The target is a bacterial PIN domain-containing protein.

Target sequence: MRAVVDTNILVRALIRPQGTVGPVLLHLRRGDYTLLYSDATLEELVVVLHRPRIREKYGLSDEDIRTVVALILLRGEPVTPQVRIRACRDPHDDKFLEVAVSGRADVMVSGDEDLLILSPFQGIPIVSPREFLKMLAAGTEEGKGP

Starting minibinder sequence: QFIKFFEKLFKKMKHLSPEAKEVFKFLLKLAGSHFGLFEEEDFEEFYEKLTGDKGPKFIKHMKKFLKIDQ

Backbone model:
């Protein structure tokens, strides 16, 4: 399963592994899905994780951030966007759609209503983190068959 | 058991290009990270990516986003 995951979800999963979206990183580590990313989406993640408020509140070291980034580089697939998309209310979110289309994503994961309302985008479903986790659980059971 | 893994790992490192070796050594330092996200098989997969057809691009991404030279 090829997925684009919104930066906020990856950040929340890292800072609260026992929270509701924590399993998103666990499934990534297990190889249950391929994380599609571009330089732009990965740069946003790195910038957010280095924000002093995030680092101080959750005690994130440079090594913690580098470890998660290394995991994404190992388990993810880089995408060079082949299209420009201008669909989101916040233009900064268009990059996630560009990765999803250019990388032929099976799903895009977001909790942002401005993205969810665009579902399906060019045949790509945009689902909540809760729905994504349900899809991964169902796919894990079917994946044992073939 | 762990001794055999590290001996195999260091032997593999000798055959890496200088840039690939730099990246791999940095990843080994991260293995001591408090988060401990990496296992033995992850390092085998890192080696495969570092030496594969897209190795130079993978090295460039690793150095850029891990800020290895910083």
């Amino acid at each position: 399963m090829r997925a684009v995951v919104d930066t906020n979800i990856l950040v929340r999963a890292l800072i609260r592994p026992q929270g509701t979206v924590g399993p998103v990183l666990l499934h990534l580590r297990r190889g249950d899905y391929t994380l599609l990313y571009s330089d732009a989406t990965l740069e946003e993640l790195v910038v957010v994780l280095h924000r002093p408020r995030i680092r101080e509140k959750y005690g994130l070291s440079d090594e913690d951030i580098r470890t998660v980034v290394a995991l994404i580089l190992l388990r993810g697939e880089p995408v060079t966007p082949q299209v420009r998309i201008r669909a989101c209310r916040d233009p900064h979110d268009d990059k996630f759609l560009e990765v999803a289309v250019s990388g032929r994503a099976d799903v895009m994961v977001s909790g942002d209503e401005d993205l969810l309302i665009l579902s399906p985008f060019q045949g790509i479903p945009i689902v909540s983190p809760r729905e994504f986790l349900k899809m991964l659980a169902a796919g894990t059971e079917e994946g044992k068959g073939p | 058991q762990f001794i055999k893994f590290f001996e195999k790992l260091f032997k593999k490192m000798k055959h890496l290009s200088p840039e690939a070796k730099e990246v791999f050594k940095f990843l080994l330092k991260l293995a001591g990270s408090h988060f401990g996200l990496f296992e033995e098989e992850d390092f085998e997969e890192f080696y495969e990516k570092l030496t594969g057809d897209k190795g130079p691009k993978f090295i460039k991404h690793m150095k850029k986003f891990l800020k290895i030279d910083q």

All structures and effects described here are model predictions, and none has been tested by experiment.

L27I is likely a wash. Leucine at this position in the binder's second helix only grazes target A70, and isoleucine, equally hydrophobic, does the same. The starting sequence remains the best design so far.

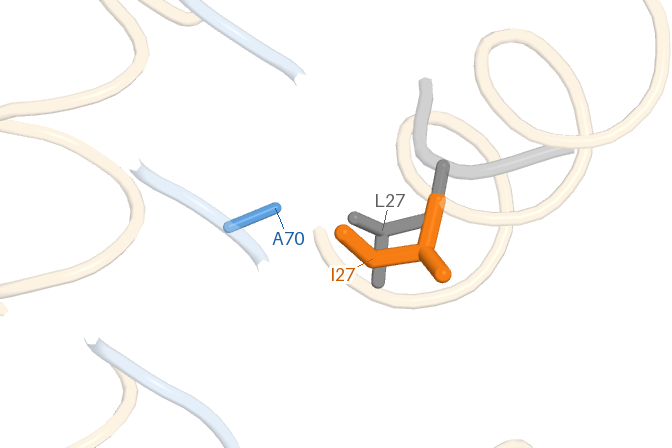
L27I near target A70, with the old side chain in gray, the new one in orange and target residues in blue. Throughout, dashed lines are the polar contacts of just the one model drawn; the text goes by what most predictions agree on, which may be fewer bonds.

For the K57M variant, the predicted verdict is an equivalent binder. In the binder's fourth helix, K57 brushes target T80, whereas methionine rests against target P78. Binder D42 also gains a salt bridge to target R29. These new contacts bring no clear benefit, and the change is not kept.

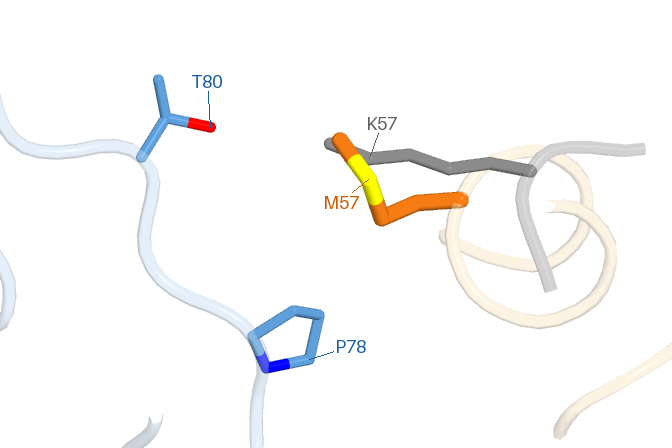
K57M with target P78 and T80.

With F35Y/F46W, binding is predicted to deteriorate. Binder F35 lies in a loop with no steady target contact, while F46, in the third helix, sits against target L74. The variant has no reliable bound pose. Tryptophan may be too bulky beside L74, but its effect cannot be separated from the tyrosine's. Both changes are dropped.

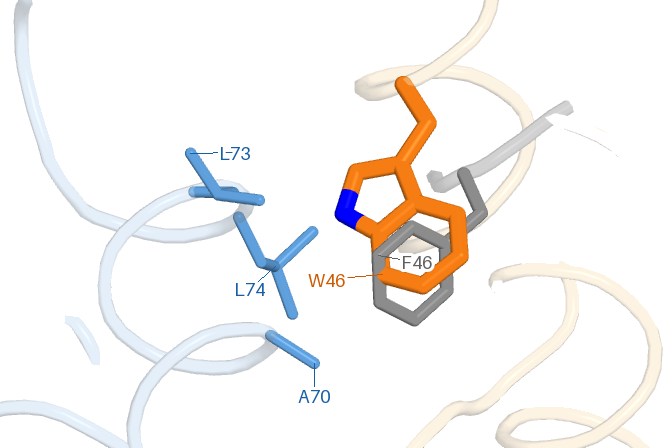
F46W with target A70, L73 and L74.

In terms of predicted binding, H61R improves on the best design so far. The histidine, in the binder's fourth helix, lies against target P78. Arginine preserves that contact, adds packing against target L73 and forms a salt bridge with target D39. Its long carbon chain and charged tip seem well suited to a spot where hydrophobic surface borders an acid. Although binder E39 loses its salt bridge to target R29, H61R is carried forward.

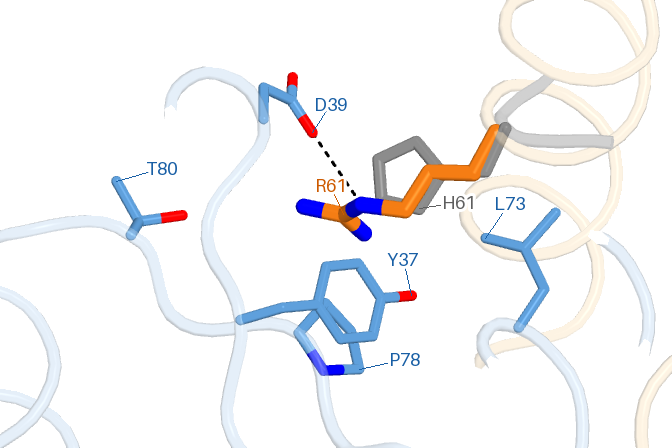
H61R with target Y37, D39, L73, P78 and T80.

R61I is likely a setback. Isoleucine still packs against target L73 and P78 but cannot pair with D39. Elsewhere, binder K49 gains a hydrogen bond to the backbone of target G76, and binder L30 loses touch with target E63. Together with H61R, this suggests that the salt bridge supplies something packing alone does not. R61 stays.

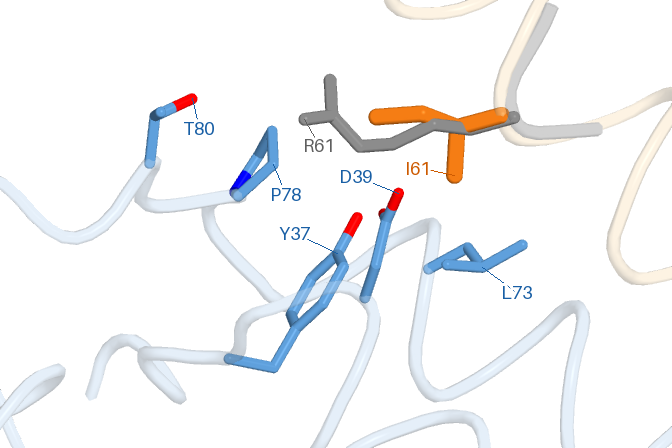
R61I with target Y37, D39, L73, P78 and T80.

The L30T/F58I variant comes out as an impaired binder in the predictions. Binder L30, in the second helix, leans on target E63 and R66, and binder F58, in the fourth, covers target L73. Both replacements are smaller and branch close to the backbone, so they may fail to reach those surfaces. No dependable pose emerges to show which matters more, and neither is kept.

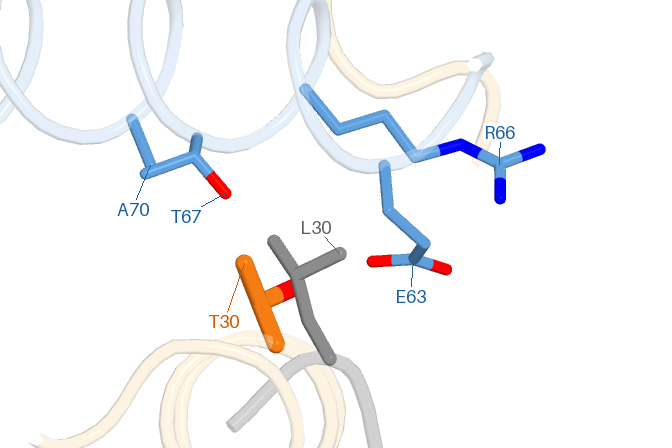
L30T with target E63, R66, T67 and A70.

The takeaway for K49R/P56E is that predicted binding holds steady. In the binder's third helix, K49 packs against target L74, while arginine hydrogen-bonds to that residue's backbone, apparently an even trade. Binder position 56 has no lasting target contact as either proline or glutamate. The pair is not adopted.

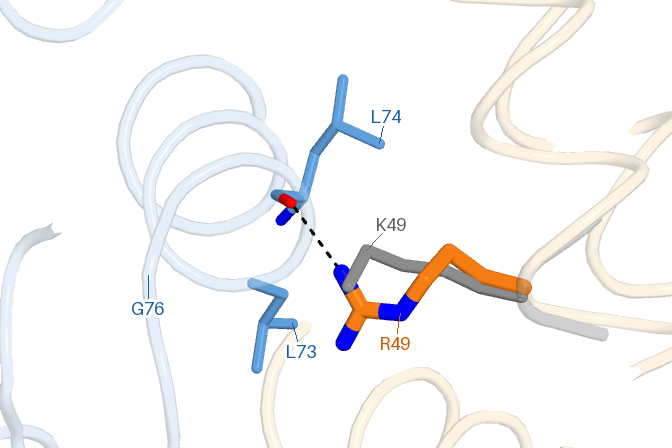
K49R with target L73, L74 and G76.

G36S/F38Y/R61E/F65E is predicted to be a large step backward from the best design so far. In the binder's loop, G36 grazes target R29 and F38 rests on target T67. In its fourth helix, R61 pairs with target D39, and F65 lies across target D39, L42, E43 and L73. The two glutamates would bring negative charge to an acidic patch while removing a salt bridge and an aromatic ring. Repulsion is plausible, but with four changes and no trustworthy pose, no single one can be blamed. All are discarded.

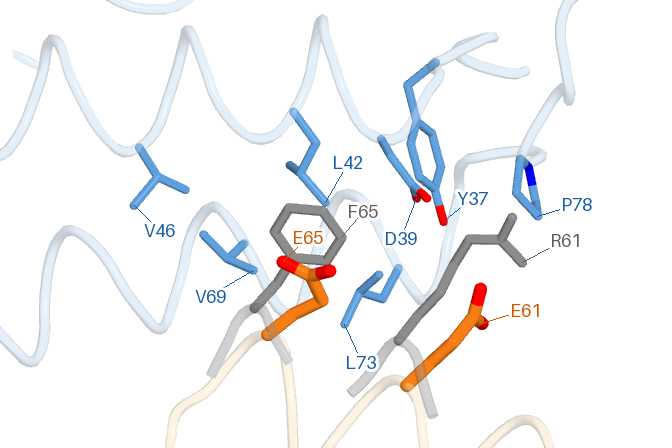
F65E and R61E with target Y37, D39, L42, V46, V69, L73 and P78.

L66R is likely a major setback. Binder L66, in the fourth helix, nestles against target R66, V69 and A70 and makes a backbone hydrogen bond with that arginine. The variant has no convincing pose, probably because it puts a long, positive side chain on a largely hydrophobic site beside another positive charge. As a lone change, it is good evidence for the importance of L66, which stays.

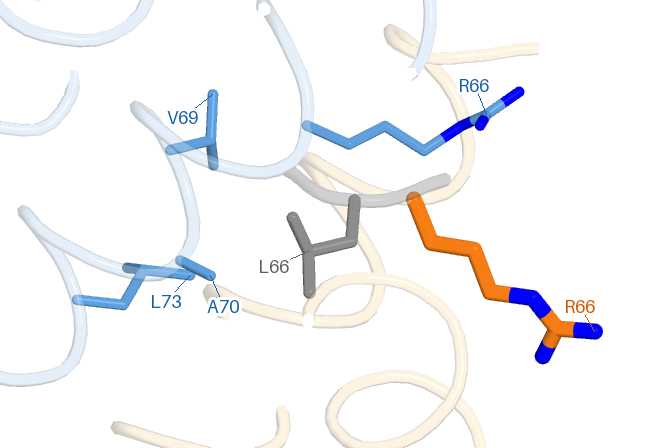
L66R with target R66, V69, A70 and L73.

For L30A/F65I, the modelled verdict is an impaired binder. Alanine removes most of the side chain that meets target E63 and R66, and isoleucine replaces the broad ring spanning target D39, L42, E43 and L73. The bound pose becomes uncertain. Both replacements are nonpolar, so size and shape may matter at one or both sites. The pair is rejected.

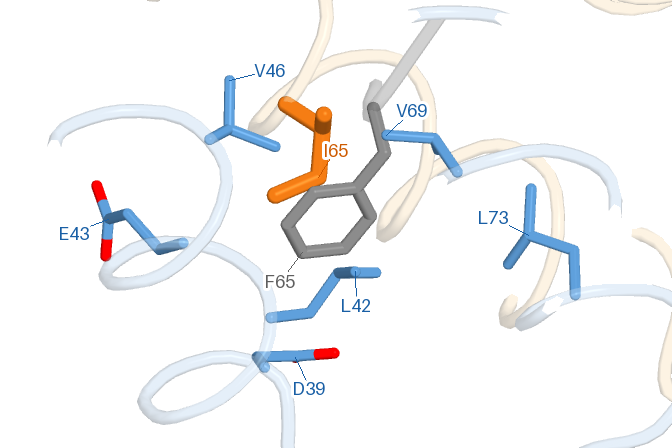
F65I with target D39, L42, E43, V46, V69 and L73.

With M62R, predicted binding deteriorates sharply. The methionine, in the binder's fourth helix, packs against target L73, and the arginine variant cannot be placed on the target with confidence. A long, charged side chain may be hard to accommodate next to that leucine. The change is dropped.

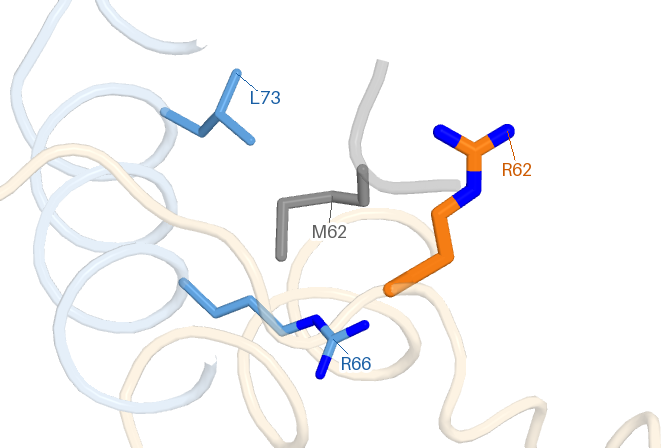
M62R, laid onto the earlier design's pose, with target R66 and L73.

In terms of predicted binding, L37E/K64R is a step up from the best design so far. In the binder's loop, glutamate keeps the leucine's contact with target T67 and adds a salt bridge to target R29. In the fourth helix, K64 pairs with target D39, whereas arginine's broader charged group engages both D39 and E43. Either change could account for the gain, and both are carried forward.

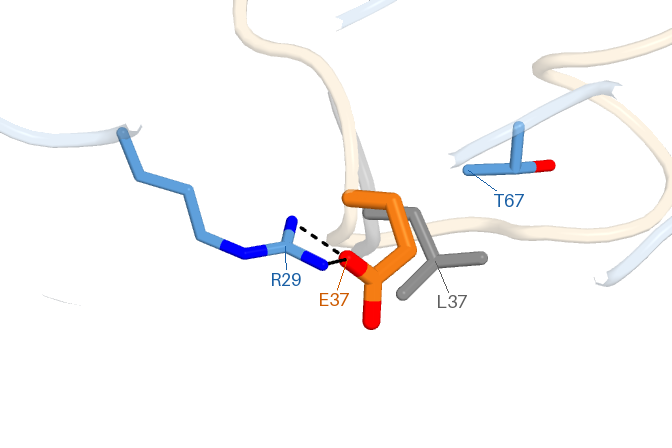
L37E with target R29 and T67.

E37F is likely an improvement. The binder gives up its new salt bridge to target R29, but the phenylalanine holds on to target T67 and extends to L71. Covering this hydrophobic surface appears to be worth more than the charge pair, perhaps because exposed salt bridges compete with water. F37 is kept.

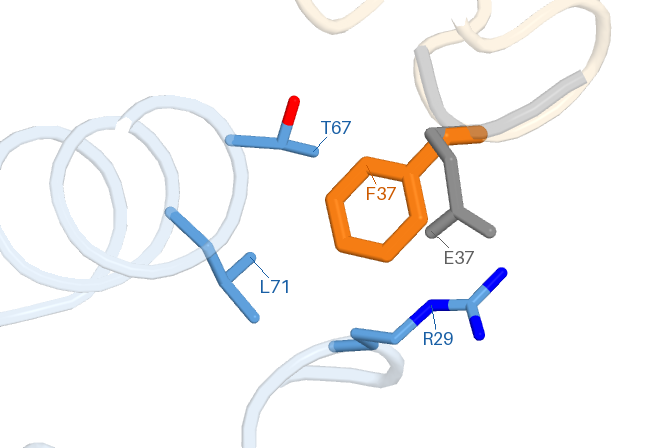
E37F with target R29, T67 and L71.

The predicted verdict on M62S is an improved binder. Serine only skims target L73, where methionine packed against it, but contacts appear elsewhere: binder L30 reaches target T67, and binder F38 reaches target L74. A small residue may let the binder settle more snugly, which would also fit the poor result with arginine here. S62 is carried forward.

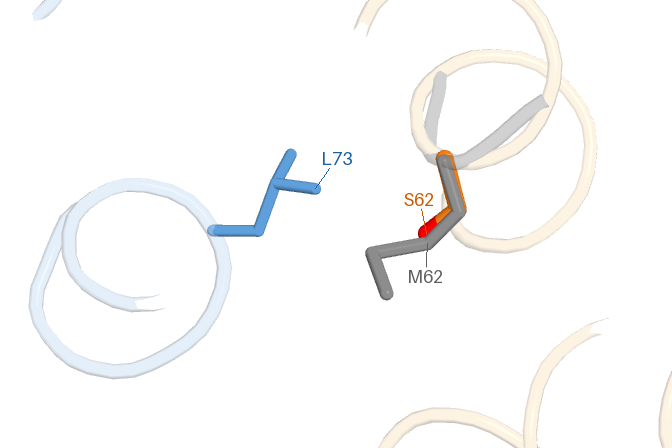
M62S with target L73.

With F26V/F37H/S62Y/R64W, binding is expected to deteriorate severely. Valine shortens the binder side chain resting on target R66. Histidine puts a more polar ring where F37 packs against target R29, T67 and L71 and makes a backbone hydrogen bond with R29. Tyrosine returns bulk to binder position 62, and tryptophan cannot form the salt bridges to target D39 and E43. Any of these could contribute, and the variant has no reliable pose to distinguish them. None is kept.

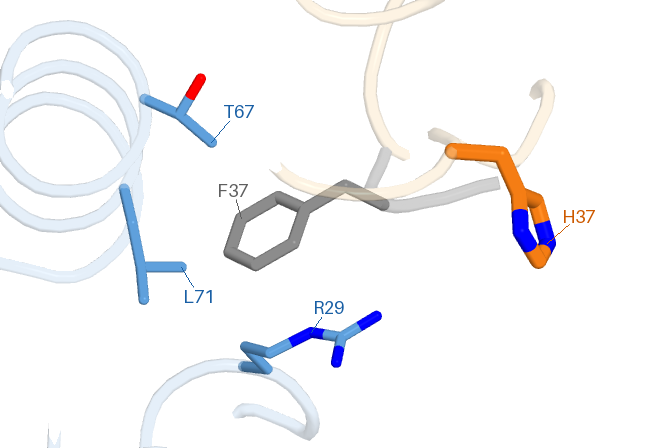
F37H, laid onto the earlier design's pose, with target R29, T67 and L71.

F10K is predicted to be neither a gain nor a loss relative to the best design so far. This position in the binder's first helix makes no steady target contact with either side chain, which may explain why so large a chemical change matters so little. F10 stays.

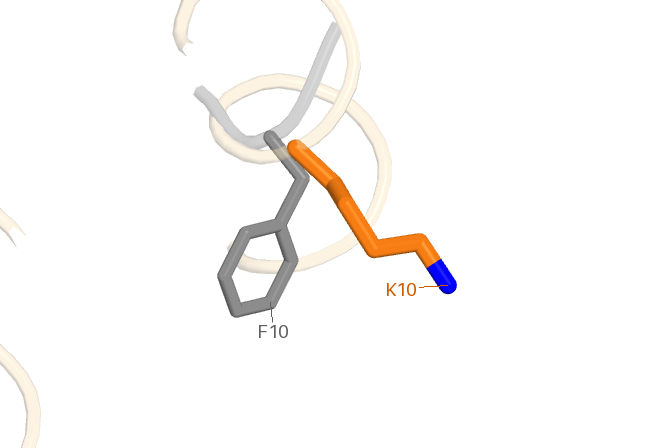
F10K, with no target residue close enough to be drawn.

H34N/F35P/T51A/D53P is likely an improvement. In the binder's loop, H34 packs against target E63 and T67 and hydrogen-bonds to D64 and T67. Asparagine retains only the packing and hydrogen bond with T67. Binder positions 35, 51 and 53 have no steady target contact before or after, so the contacts do not explain the gain. The prolines might stiffen their loops, but no change is tested alone. All four are kept.

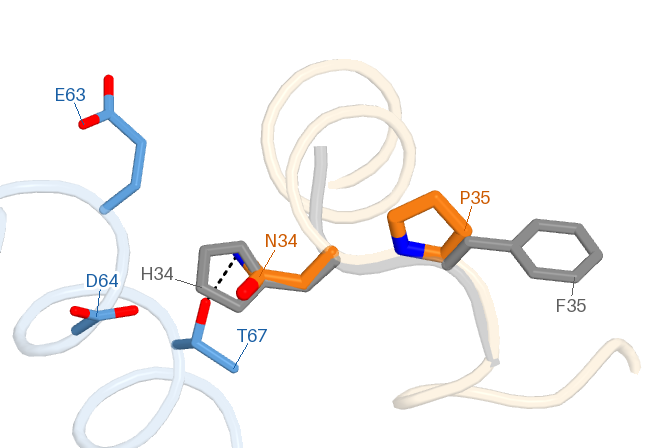
H34N and F35P with target E63, D64 and T67.

This variant is the best design overall, with a confidently modelled interface and far better predicted binding than the start. It carries H34N, F35P, L37F, T51A, D53P, H61R, M62S and K64R.

Final sequence: QFIKFFEKLFKKMKHLSPEAKEVFKFLLKLAGSNPGFFEEEDFEEFYEKLAGPKGPKFIKRSKRFLKIDQ

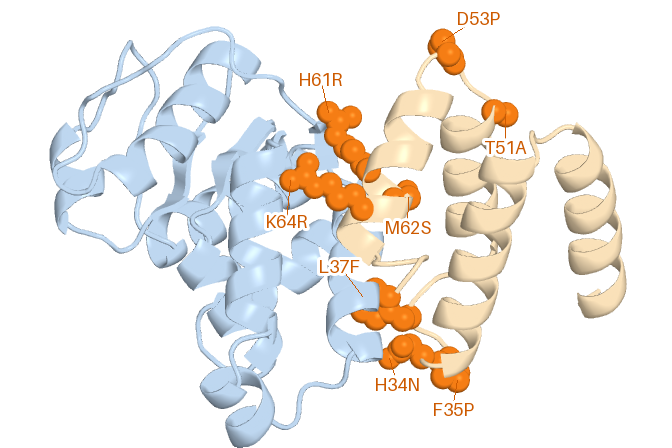
The final complex, with the target in pale blue, the binder in pale orange and side chains that differ from the start as orange spheres.

For this target, the predictions favor hydrophobic coverage of the helix running from R66 to L74. Binder L66 lies against target R66, V69, A70 and L73, and binder F37 does better than glutamate against target T67 and L71. Binder F26, L30, F38, F46 and F58 complete that coverage, while F65 reaches target L42 and its acidic neighbors. These latter residues look worth preserving, though they were changed only in combinations.

Around this core, the predictions favor complementary charges: arginine at binder position 61 for target D39, probably another at 64 for D39 and E43, and the untested binder D42 and E45 opposite target R75. Binder position 62 does best with a small side chain such as serine, and N34 supplies a hydrogen bond to target T67. The predictions argue against arginine at binder positions 62 and 66 and, less directly, against shrinking the hydrophobic core residues or placing acids opposite target D39 and E43.